# Refining a two-helix minibinder against an EIIA type-4 domain

Target, a PTS EIIA type-4 domain-containing protein from Mycoplasmatota: MNKKLFILISHYYELAKSVSEYLNKMLPTNKDNVKIVFLGGVNNGQEIGTEPMKILETIESNPEINEIFIFSDLGSASLAAESIASMVVDKKVHVSKGSFVENTFSGYVLANAGASFEEVVNASEEKIFK

Starting binder, a 69-residue minibinder: MSEREEREEREERQRAYRRMYRMLLKVLRTLYRLLREPDASDEQREQIRSYIRIVRGIAREILALIRAN

Folding the sequences together gives this model.
Amino acid sequence: MNKKLFILISHYYELAKSVSEYLNKMLPTNKDNVKIVFLGGVNNGQEIGTEPMKILETIESNPEINEIFIFSDLGSASLAAESIASMVVDKKVHVSKGSFVENTFSGYVLANAGASFEEVVNASEEKIFK
Amino acid sequence: MSEREEREEREERQRAYRRMYRMLLKVLRTLYRLLREPDASDEQREQIRSYIRIVRGIAREILALIRAN
């Protein structure tokens, strides 16, 4: 079982932060299995926007973690994450197209429980809303 | 809003509840499989049991919403 990195991205810093805090309150995190990072906004989170290179920096700052999951609130952030994912060739990177809160929660539960990369991917992509 | 539009919205909510319930059941199936892994420690098993309790609680809430409609 490999430790997993969850990256939560929003154009609004406080939204990504709040979803991360929500996950930590919903279940006890197994820090041996999962690390969670939130990103959002520009100008140190003071303005609406995204800084896609911070995704790459986050991945590179965790060289020991080889299984990466990226979740976003809007499709434009998801597209930026896909571009970064294509630049990372030596790790497994999955960009979720599921619901930002519900699918992240399901993936986070399984990752904390020690599930495989593929099991977390499947949870992150389960269709709940159109 | 027309009667047709109200029915369509109610039906869409029902489909969403059922999909969410199905997702939670799939999560539970995976958690129970992990609980039965022969290599799992007692600490890992207790942690997985706590996750099962949390997810079952949410699944019961969703099921109640499905039945209320």
């Amino acid at each position: 079982m490999n430790k997993k990195l969850f990256i939560l991205i929003s154009h609004y810093y406080e939204l990504a932060k709040s979803v991360s805090e929500y996950l930590n309150k919903m279940l006890p995190t197994n820090k041996d299995n999962v690390k969670i990072v939130f990103l959002g906004g520009v100008n140190n989170g003071q303005e609406i926007g995204t800084e896609p290179m911070k995704i790459l920096e986050t991945i590179e700052s965790n060289p020991e973690i080889n299984e990466i999951f990226i979740f976003s609130d809007l499709g434009s952030a998801s597209l930026a994450a896909e571009s970064i994912a294509s630049m990372v060739v030596d790790k497994k990177v999955h960009v979720s197209k599921g619901s930002f809160v519900e699918n992240t929660f399901s993936g986070y539960v399984l990752a904390n429980a020690g599930a495989s990369f593929e099991e977390v991917v499947n949870a992150s992509e389960e269709k709940i809303f159109k | 809003m027309s009667e047709r539009e109200e029915r369509e919205e109610r039906e869409e909510r029902q489909r969403a509840y059922r999909r969410m319930y199905r997702m939670l059941l799939k999560v539970l199936r995976t958690l129970y499989r992990l609980l039965r892994e022969p290599d799992a420690s007692d600490e890992q098993r207790e942690q997985i049991r706590s996750y099962i309790r949390i997810v079952r609680g949410i699944a019961r809430e969703i099921l109640a919403l499905i039945r209320a409609n």

## The site and the two helices

The binder lays two helices on the target. Helix 1 supplies most of the contacts. Near its start, E12, A16, R19 and M20 meet the target's C-terminal tail, I128 to K130. M23 reaches target S106, E126 and I128, while R22 and K26 form salt bridges with target E126. Farther along, V27, T30 and L31 cover target V109 and L110, R33 pairs with target E119, and L34 rests on target A113 and A115. On helix 2, Q47 hydrogen-bonds to target N30, Y51 and I54 meet target L27, and V55 and I58 touch target V109 and F105.

Every structure and every ranking here is computed; nothing has been measured, so all statements about binding are predictions. Each design carries two mutations and is compared with the incumbent, the best design so far.

## Along helix 1 and across to helix 2

The first design combines A16S and L31Y. In the incumbent, A16 touches target F129 and L31 covers target V109 and L110. The pair ranks far lower, and the incumbent stays. The model finds no dependable placement for the new side chains; tyrosine's extra bulk at 31 may be part of the problem.

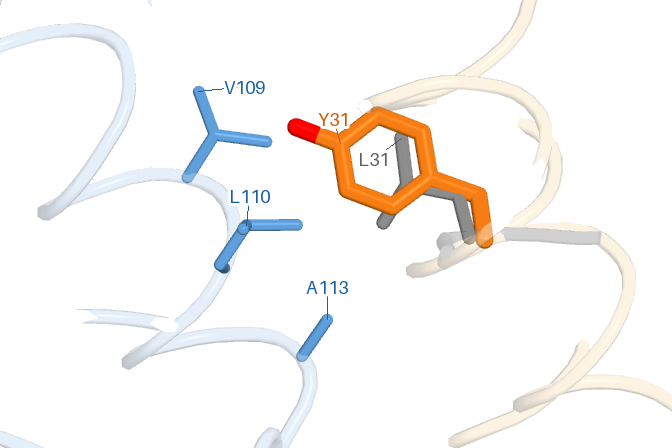
L31Y laid onto the earlier design's pose, with the old side chain gray, the new one orange and target residues V109, L110 and A113 blue. Here and below, any dashes link polar atoms that lie close in one sampled model; some don't hold up in repeat predictions, and the text doesn't count them.

Next come T30K and S50G. T30 sits against target L110, and S50 only grazes target P28. Predicted binding is much weaker, so neither mutation is kept. No reliable pose emerges. Lysine puts a charge beside a leucine, and glycine tends to loosen a helix; either could contribute.

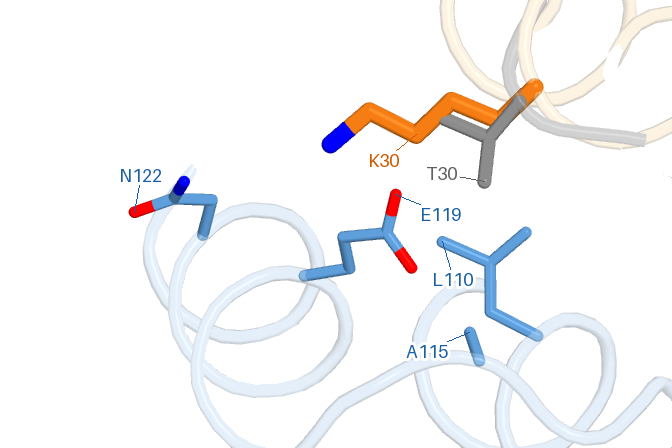
T30K beside target residues L110, A115, E119 and N122.

L34K and I54L are tried together. L34 lies on target A113 and A115, and I54 on target L27. This design underperforms badly in silico and is dropped, again without a trustworthy pose. A charge placed against two alanines is the likelier culprit, since I54L keeps a greasy side chain, but the pair cannot settle it.

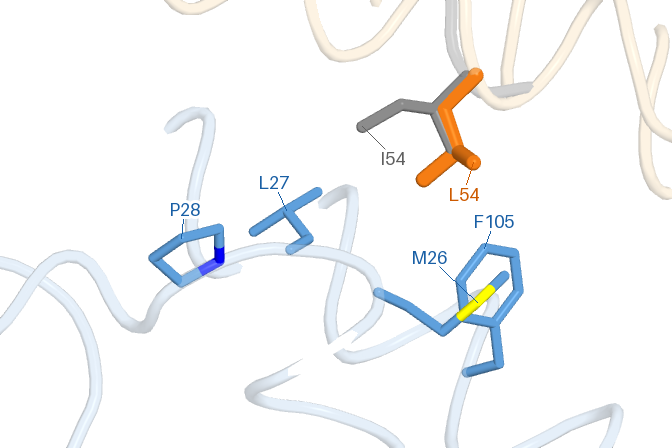
I54L beside target residues M26, L27, P28 and F105.

R19E and R22E reverse two charges. R19 packs against target I128, and R22 holds a salt bridge with target E126. The design ranks far below the incumbent, which remains in place. The interface is not confidently modelled, but glutamate at 22 would probably repel target E126 where arginine attracted it.

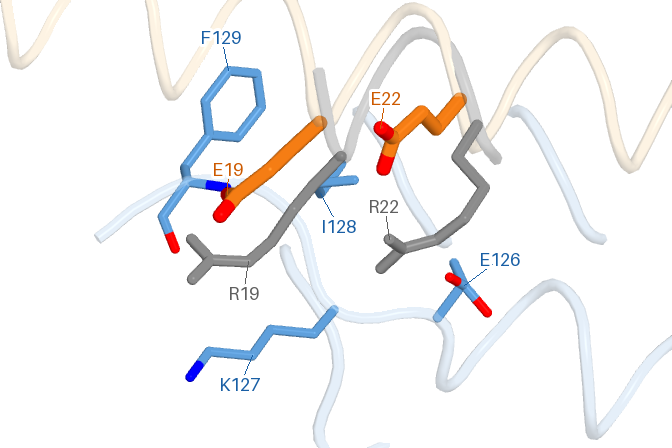
R19E and R22E beside target residues E126, K127, I128 and F129.

## Position 23 and its neighbors

M23K and Y51E alter both helices. M23 packs on target S106, E126 and I128; Y51 covers target L27, P28, N112 and A113 and hydrogen-bonds to the backbone of P28. Predicted binding is weaker, and the incumbent holds. K23 gains hydrogen bonds to target N103 and to the backbone of A123 and E125, while E51 bonds to N112 but keeps only L27 as a packing partner. The new polar contacts apparently do not repay the lost packing.

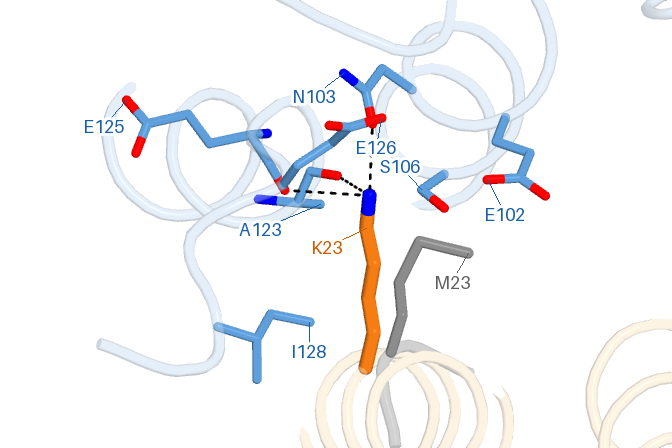
M23K beside target residues E102, N103, S106, A123, E125, E126 and I128.

R19S and M23L return to the same stretch of helix 1, where R19 lies on target I128 and M23 on S106, E126 and I128. This design outperforms the incumbent in silico and replaces it. S19 now packs on target F129 and hydrogen-bonds to its backbone, and L23 keeps M23's partners while adding A123. A small polar group at 19 and a compact greasy one at 23 seem to suit the surface, though their shares cannot be separated.

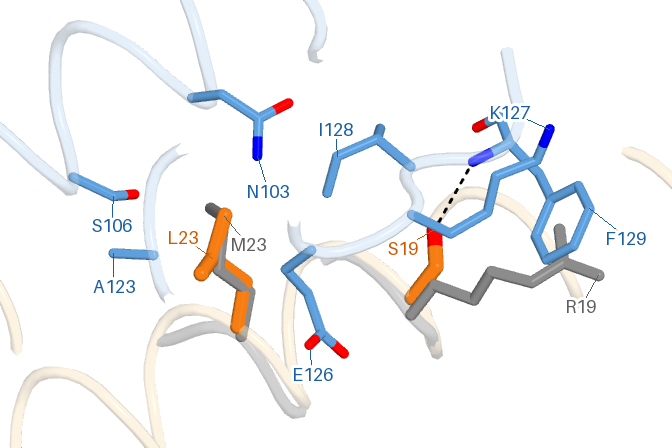
R19S and M23L beside target residues N103, S106, A123, E126, K127, I128 and F129.

From this new incumbent, S19L and L23Q exchange the character of the two positions: greasy at 19, polar at 23. The result ranks far lower and is discarded. L19 still packs on target F129 but loses the backbone hydrogen bond. Q23 bonds to target S106 and to the backbone of A123, yet no longer packs on I128. Lost greasy contact at 23 is a plausible cost.

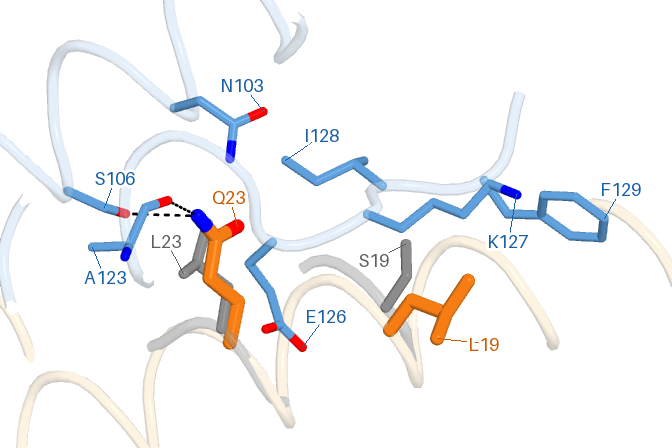
S19L and L23Q beside target residues N103, S106, A123, E126, K127, I128 and F129.

## From the tail to the alanine patch

R15F and L34M work at opposite ends of the helix 1 contact. R15 touches target F129, and L34 touches A113 and A115. The design underperforms in silico, so the incumbent stays. Locally, both mutations add contacts: F15 spreads over target I128, F129 and K130, and M34 adds G114. Elsewhere, the hydrogen bonds from S19 and Y51 to the target backbone disappear, which may outweigh those gains.

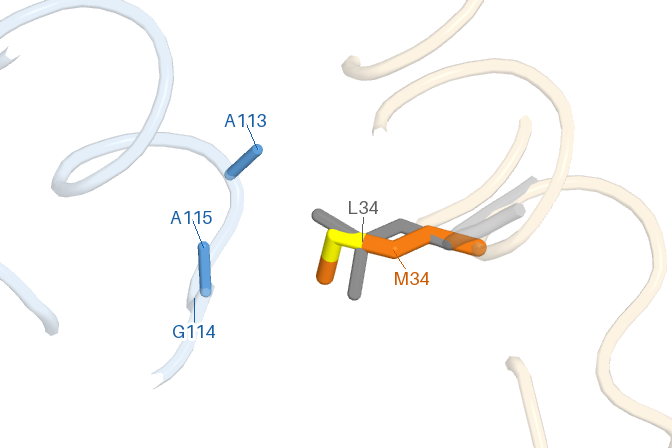
L34M beside target residues A113, G114 and A115.

V27T and R29A follow. V27 packs on target S106, V109 and L110, whereas R29 has no steady target contact. Predicted binding is stronger, and both mutations are carried forward. T27 hydrogen-bonds to target S106 and still packs on L110; A29 touches nothing on the target. Threonine's mix of polar and greasy character fits a spot between a serine and a leucine, but any effect of R29A remains unseen in the contacts.

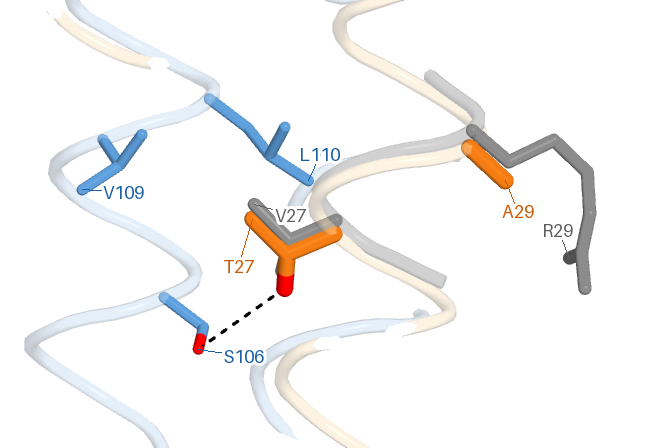
V27T and R29A beside target residues S106, V109 and L110.

L31K and I58T test two greasy positions. L31 covers target V109 and L110, and I58 meets F105. The design falls far behind the incumbent and goes no further. Its pose is too uncertain to read, but both mutations put more polar groups against greasy target residues, a likely penalty.

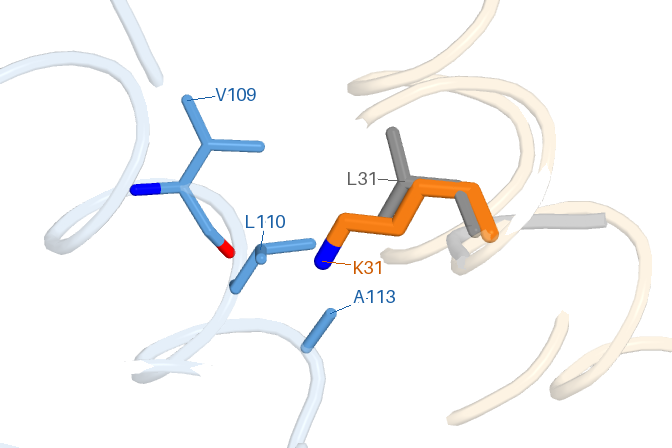
L31K laid onto the earlier design's pose, beside target residues V109, L110 and A113.

A16M and L34F enlarge two side chains. A16 only brushes target F129 and K130, while L34 lies on A113 and A115. The pair ranks far lower; the incumbent is unchanged. M16 packs properly on F129 and K130, and F34 keeps both alanines, so the local contacts do not explain the drop. Y51's hydrogen bond to P28 is lost, however, perhaps a sign that added bulk disturbs the fit.

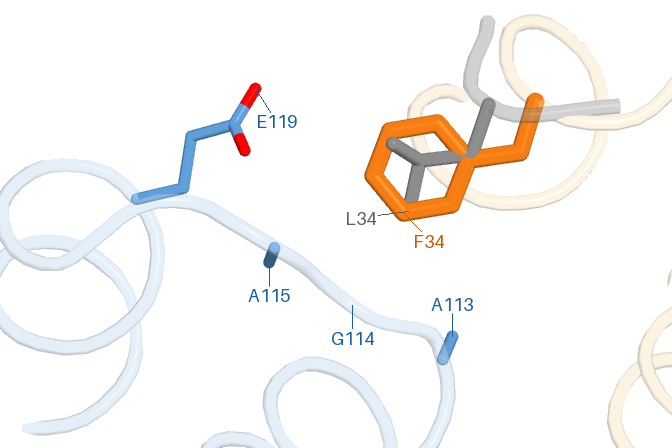
L34F beside target residues A113, G114, A115 and E119.

## The tail and the L27 corner

S19K and L23F revisit the tail. S19 packs on target I128 and F129 and hydrogen-bonds to the backbone of F129; L23 packs on S106, A123, E126 and I128. Predicted binding is far weaker, and neither mutation survives. K19 keeps only I128. F23 trades A123 for E102, and R22 loses its salt bridge with E126. The larger side chains may disrupt a close fit.

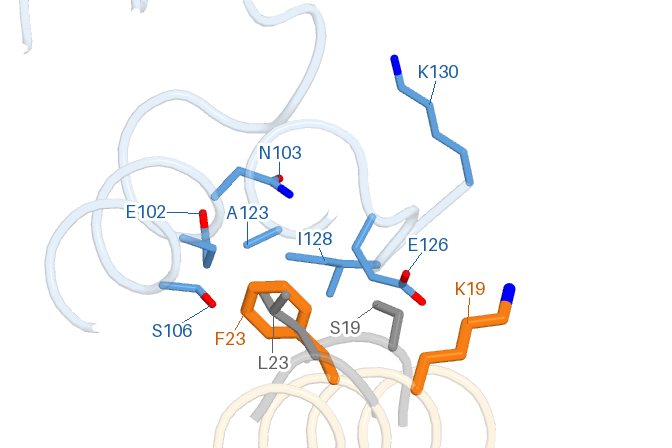
S19K and L23F beside target residues E102, N103, S106, A123, E126, I128 and K130.

A16N and I54A pair a polar change near the tail with a truncation on helix 2. A16 grazes target F129 and K130, and I54 packs on L27. The design ranks far below the incumbent, which stays. N16 still just grazes F129, and A54 loses L27 altogether. Less greasy surface at 54 probably hurts, though S19's hydrogen bond to F129 vanishes too.

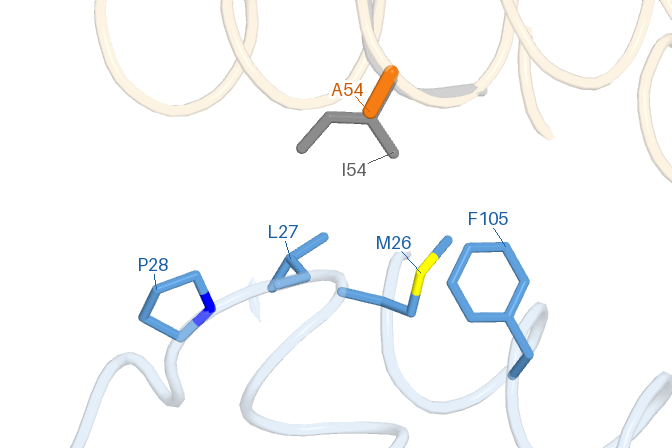
I54A beside target residues M26, L27, P28 and F105.

L23I and Y51I are both swaps to isoleucine. L23 packs on target S106, A123, E126 and I128; Y51 covers L27, P28, V109, N112 and A113 and hydrogen-bonds to the backbone of P28. In silico, the design performs far worse and is set aside. No settled interface is predicted. Isoleucine's side chain cannot make Y51's hydrogen bond, a likely loss; the contacts offer no clear verdict on L23I.

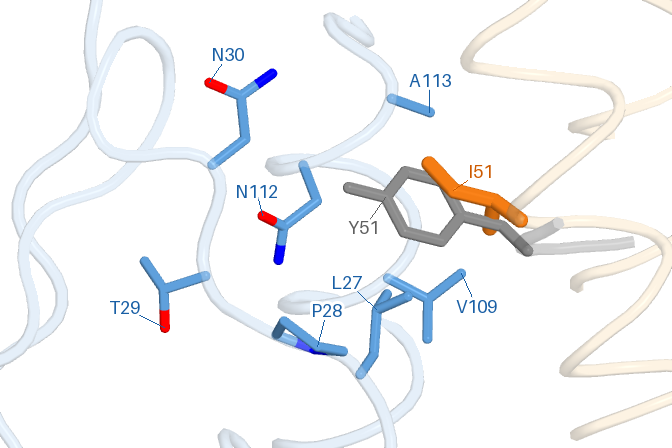
Y51I beside target residues L27, P28, T29, N30, V109, N112 and A113.

## Position 16 and the alanine patch

A16Y and Q44M come next. A16 barely reaches target F129 and K130, and Q44 has no steady partner. The design ranks higher and becomes the incumbent. Y16 packs on target E102, I128, F129 and K130 and hydrogen-bonds to E102, while M44 settles on A113. A large aromatic group with a polar end appears to suit this mixed surface, but M44 may share the credit.

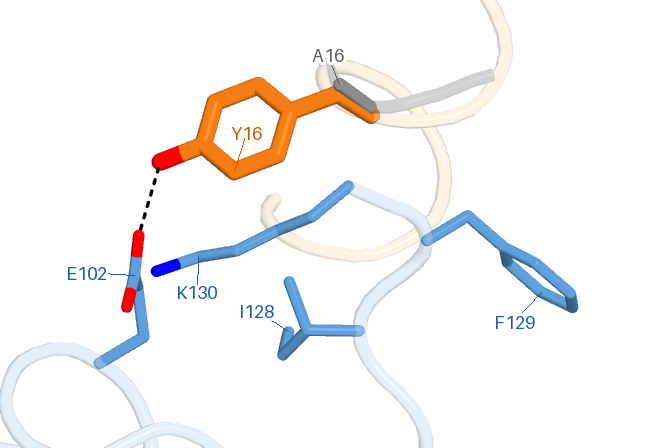
A16Y beside target residues E102, I128, F129 and K130.

S19R and T27V restore the starting design's residues at two positions. S19 packs on target I128 and F129 and bonds to the backbone of F129; T27 bonds to S106 and packs on L110. Predicted binding is weaker, and the incumbent remains. R19 keeps only I128, and V27 packs on S106 and L110. Both side-chain hydrogen bonds are gone, a reasonable explanation for the decline.

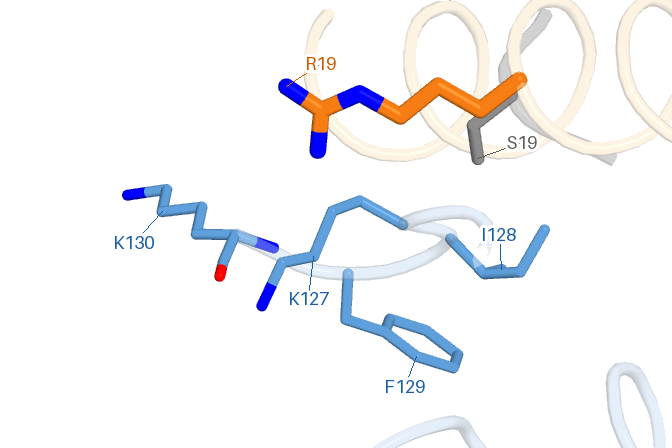
S19R beside target residues K127, I128, F129 and K130.

Y16A and T30E remove one side chain and charge another. Y16 holds target E102, I128, F129 and K130; T30 packs on L110 and E119. The design ranks far lower, so Y16 and T30 stay. The pose is unreliable, but losing the aromatic contact and placing glutamate near target E119 both look unfavorable.

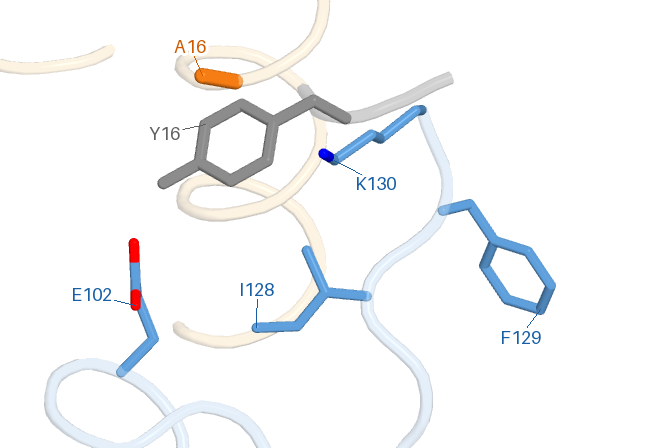
Y16A beside target residues E102, I128, F129 and K130.

## The best design

The overall best is the design that introduced A16Y and Q44M, which also carries R19S, M23L, V27T and R29A. It ranks far above the starting binder, with a confidently predicted interface.

Best design: MSEREEREEREERQRYYRSMYRLLLKTLATLYRLLREPDASDEMREQIRSYIRIVRGIAREILALIRAN

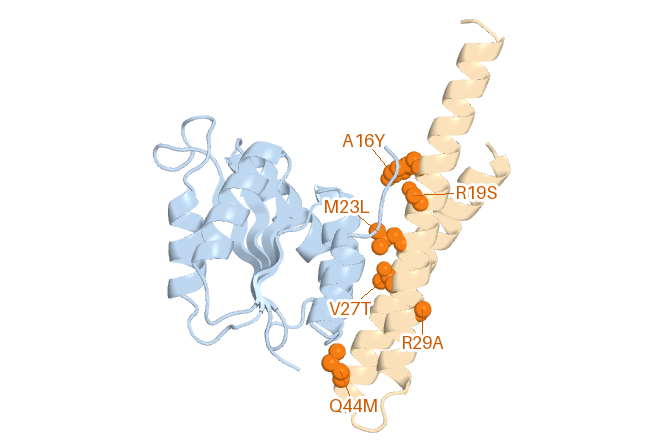
The whole complex, with the target pale blue, the binder pale orange and the side chains that differ from the start shown as orange spheres.

## What this target wants from a binder

The predictions favor a helix 1 that matches the target's changing surface. Beside the tail, they favor tyrosine at 16 and serine at 19, where glutamate, leucine, lysine and arginine all appear in lower-ranked designs. At 23 they favor leucine: designs with lysine, glutamine, phenylalanine or isoleucine all fall behind. Threonine suits 27, between target S106 and L110.

Target E126 and E119 call for positive partners, supplied by R22, K26 and R33, and acidic residues nearby are best avoided. L31 and L34 are best left as leucines, and T30 is best left uncharged. On helix 2, Y51 offers both packing and a hydrogen bond, while I54 and I58 supply greasy contact.

Because every design changes two residues at once, these are preferences, not proven single-residue effects. A new contact alone is also a poor guide: several designs gain one locally and still rank lower.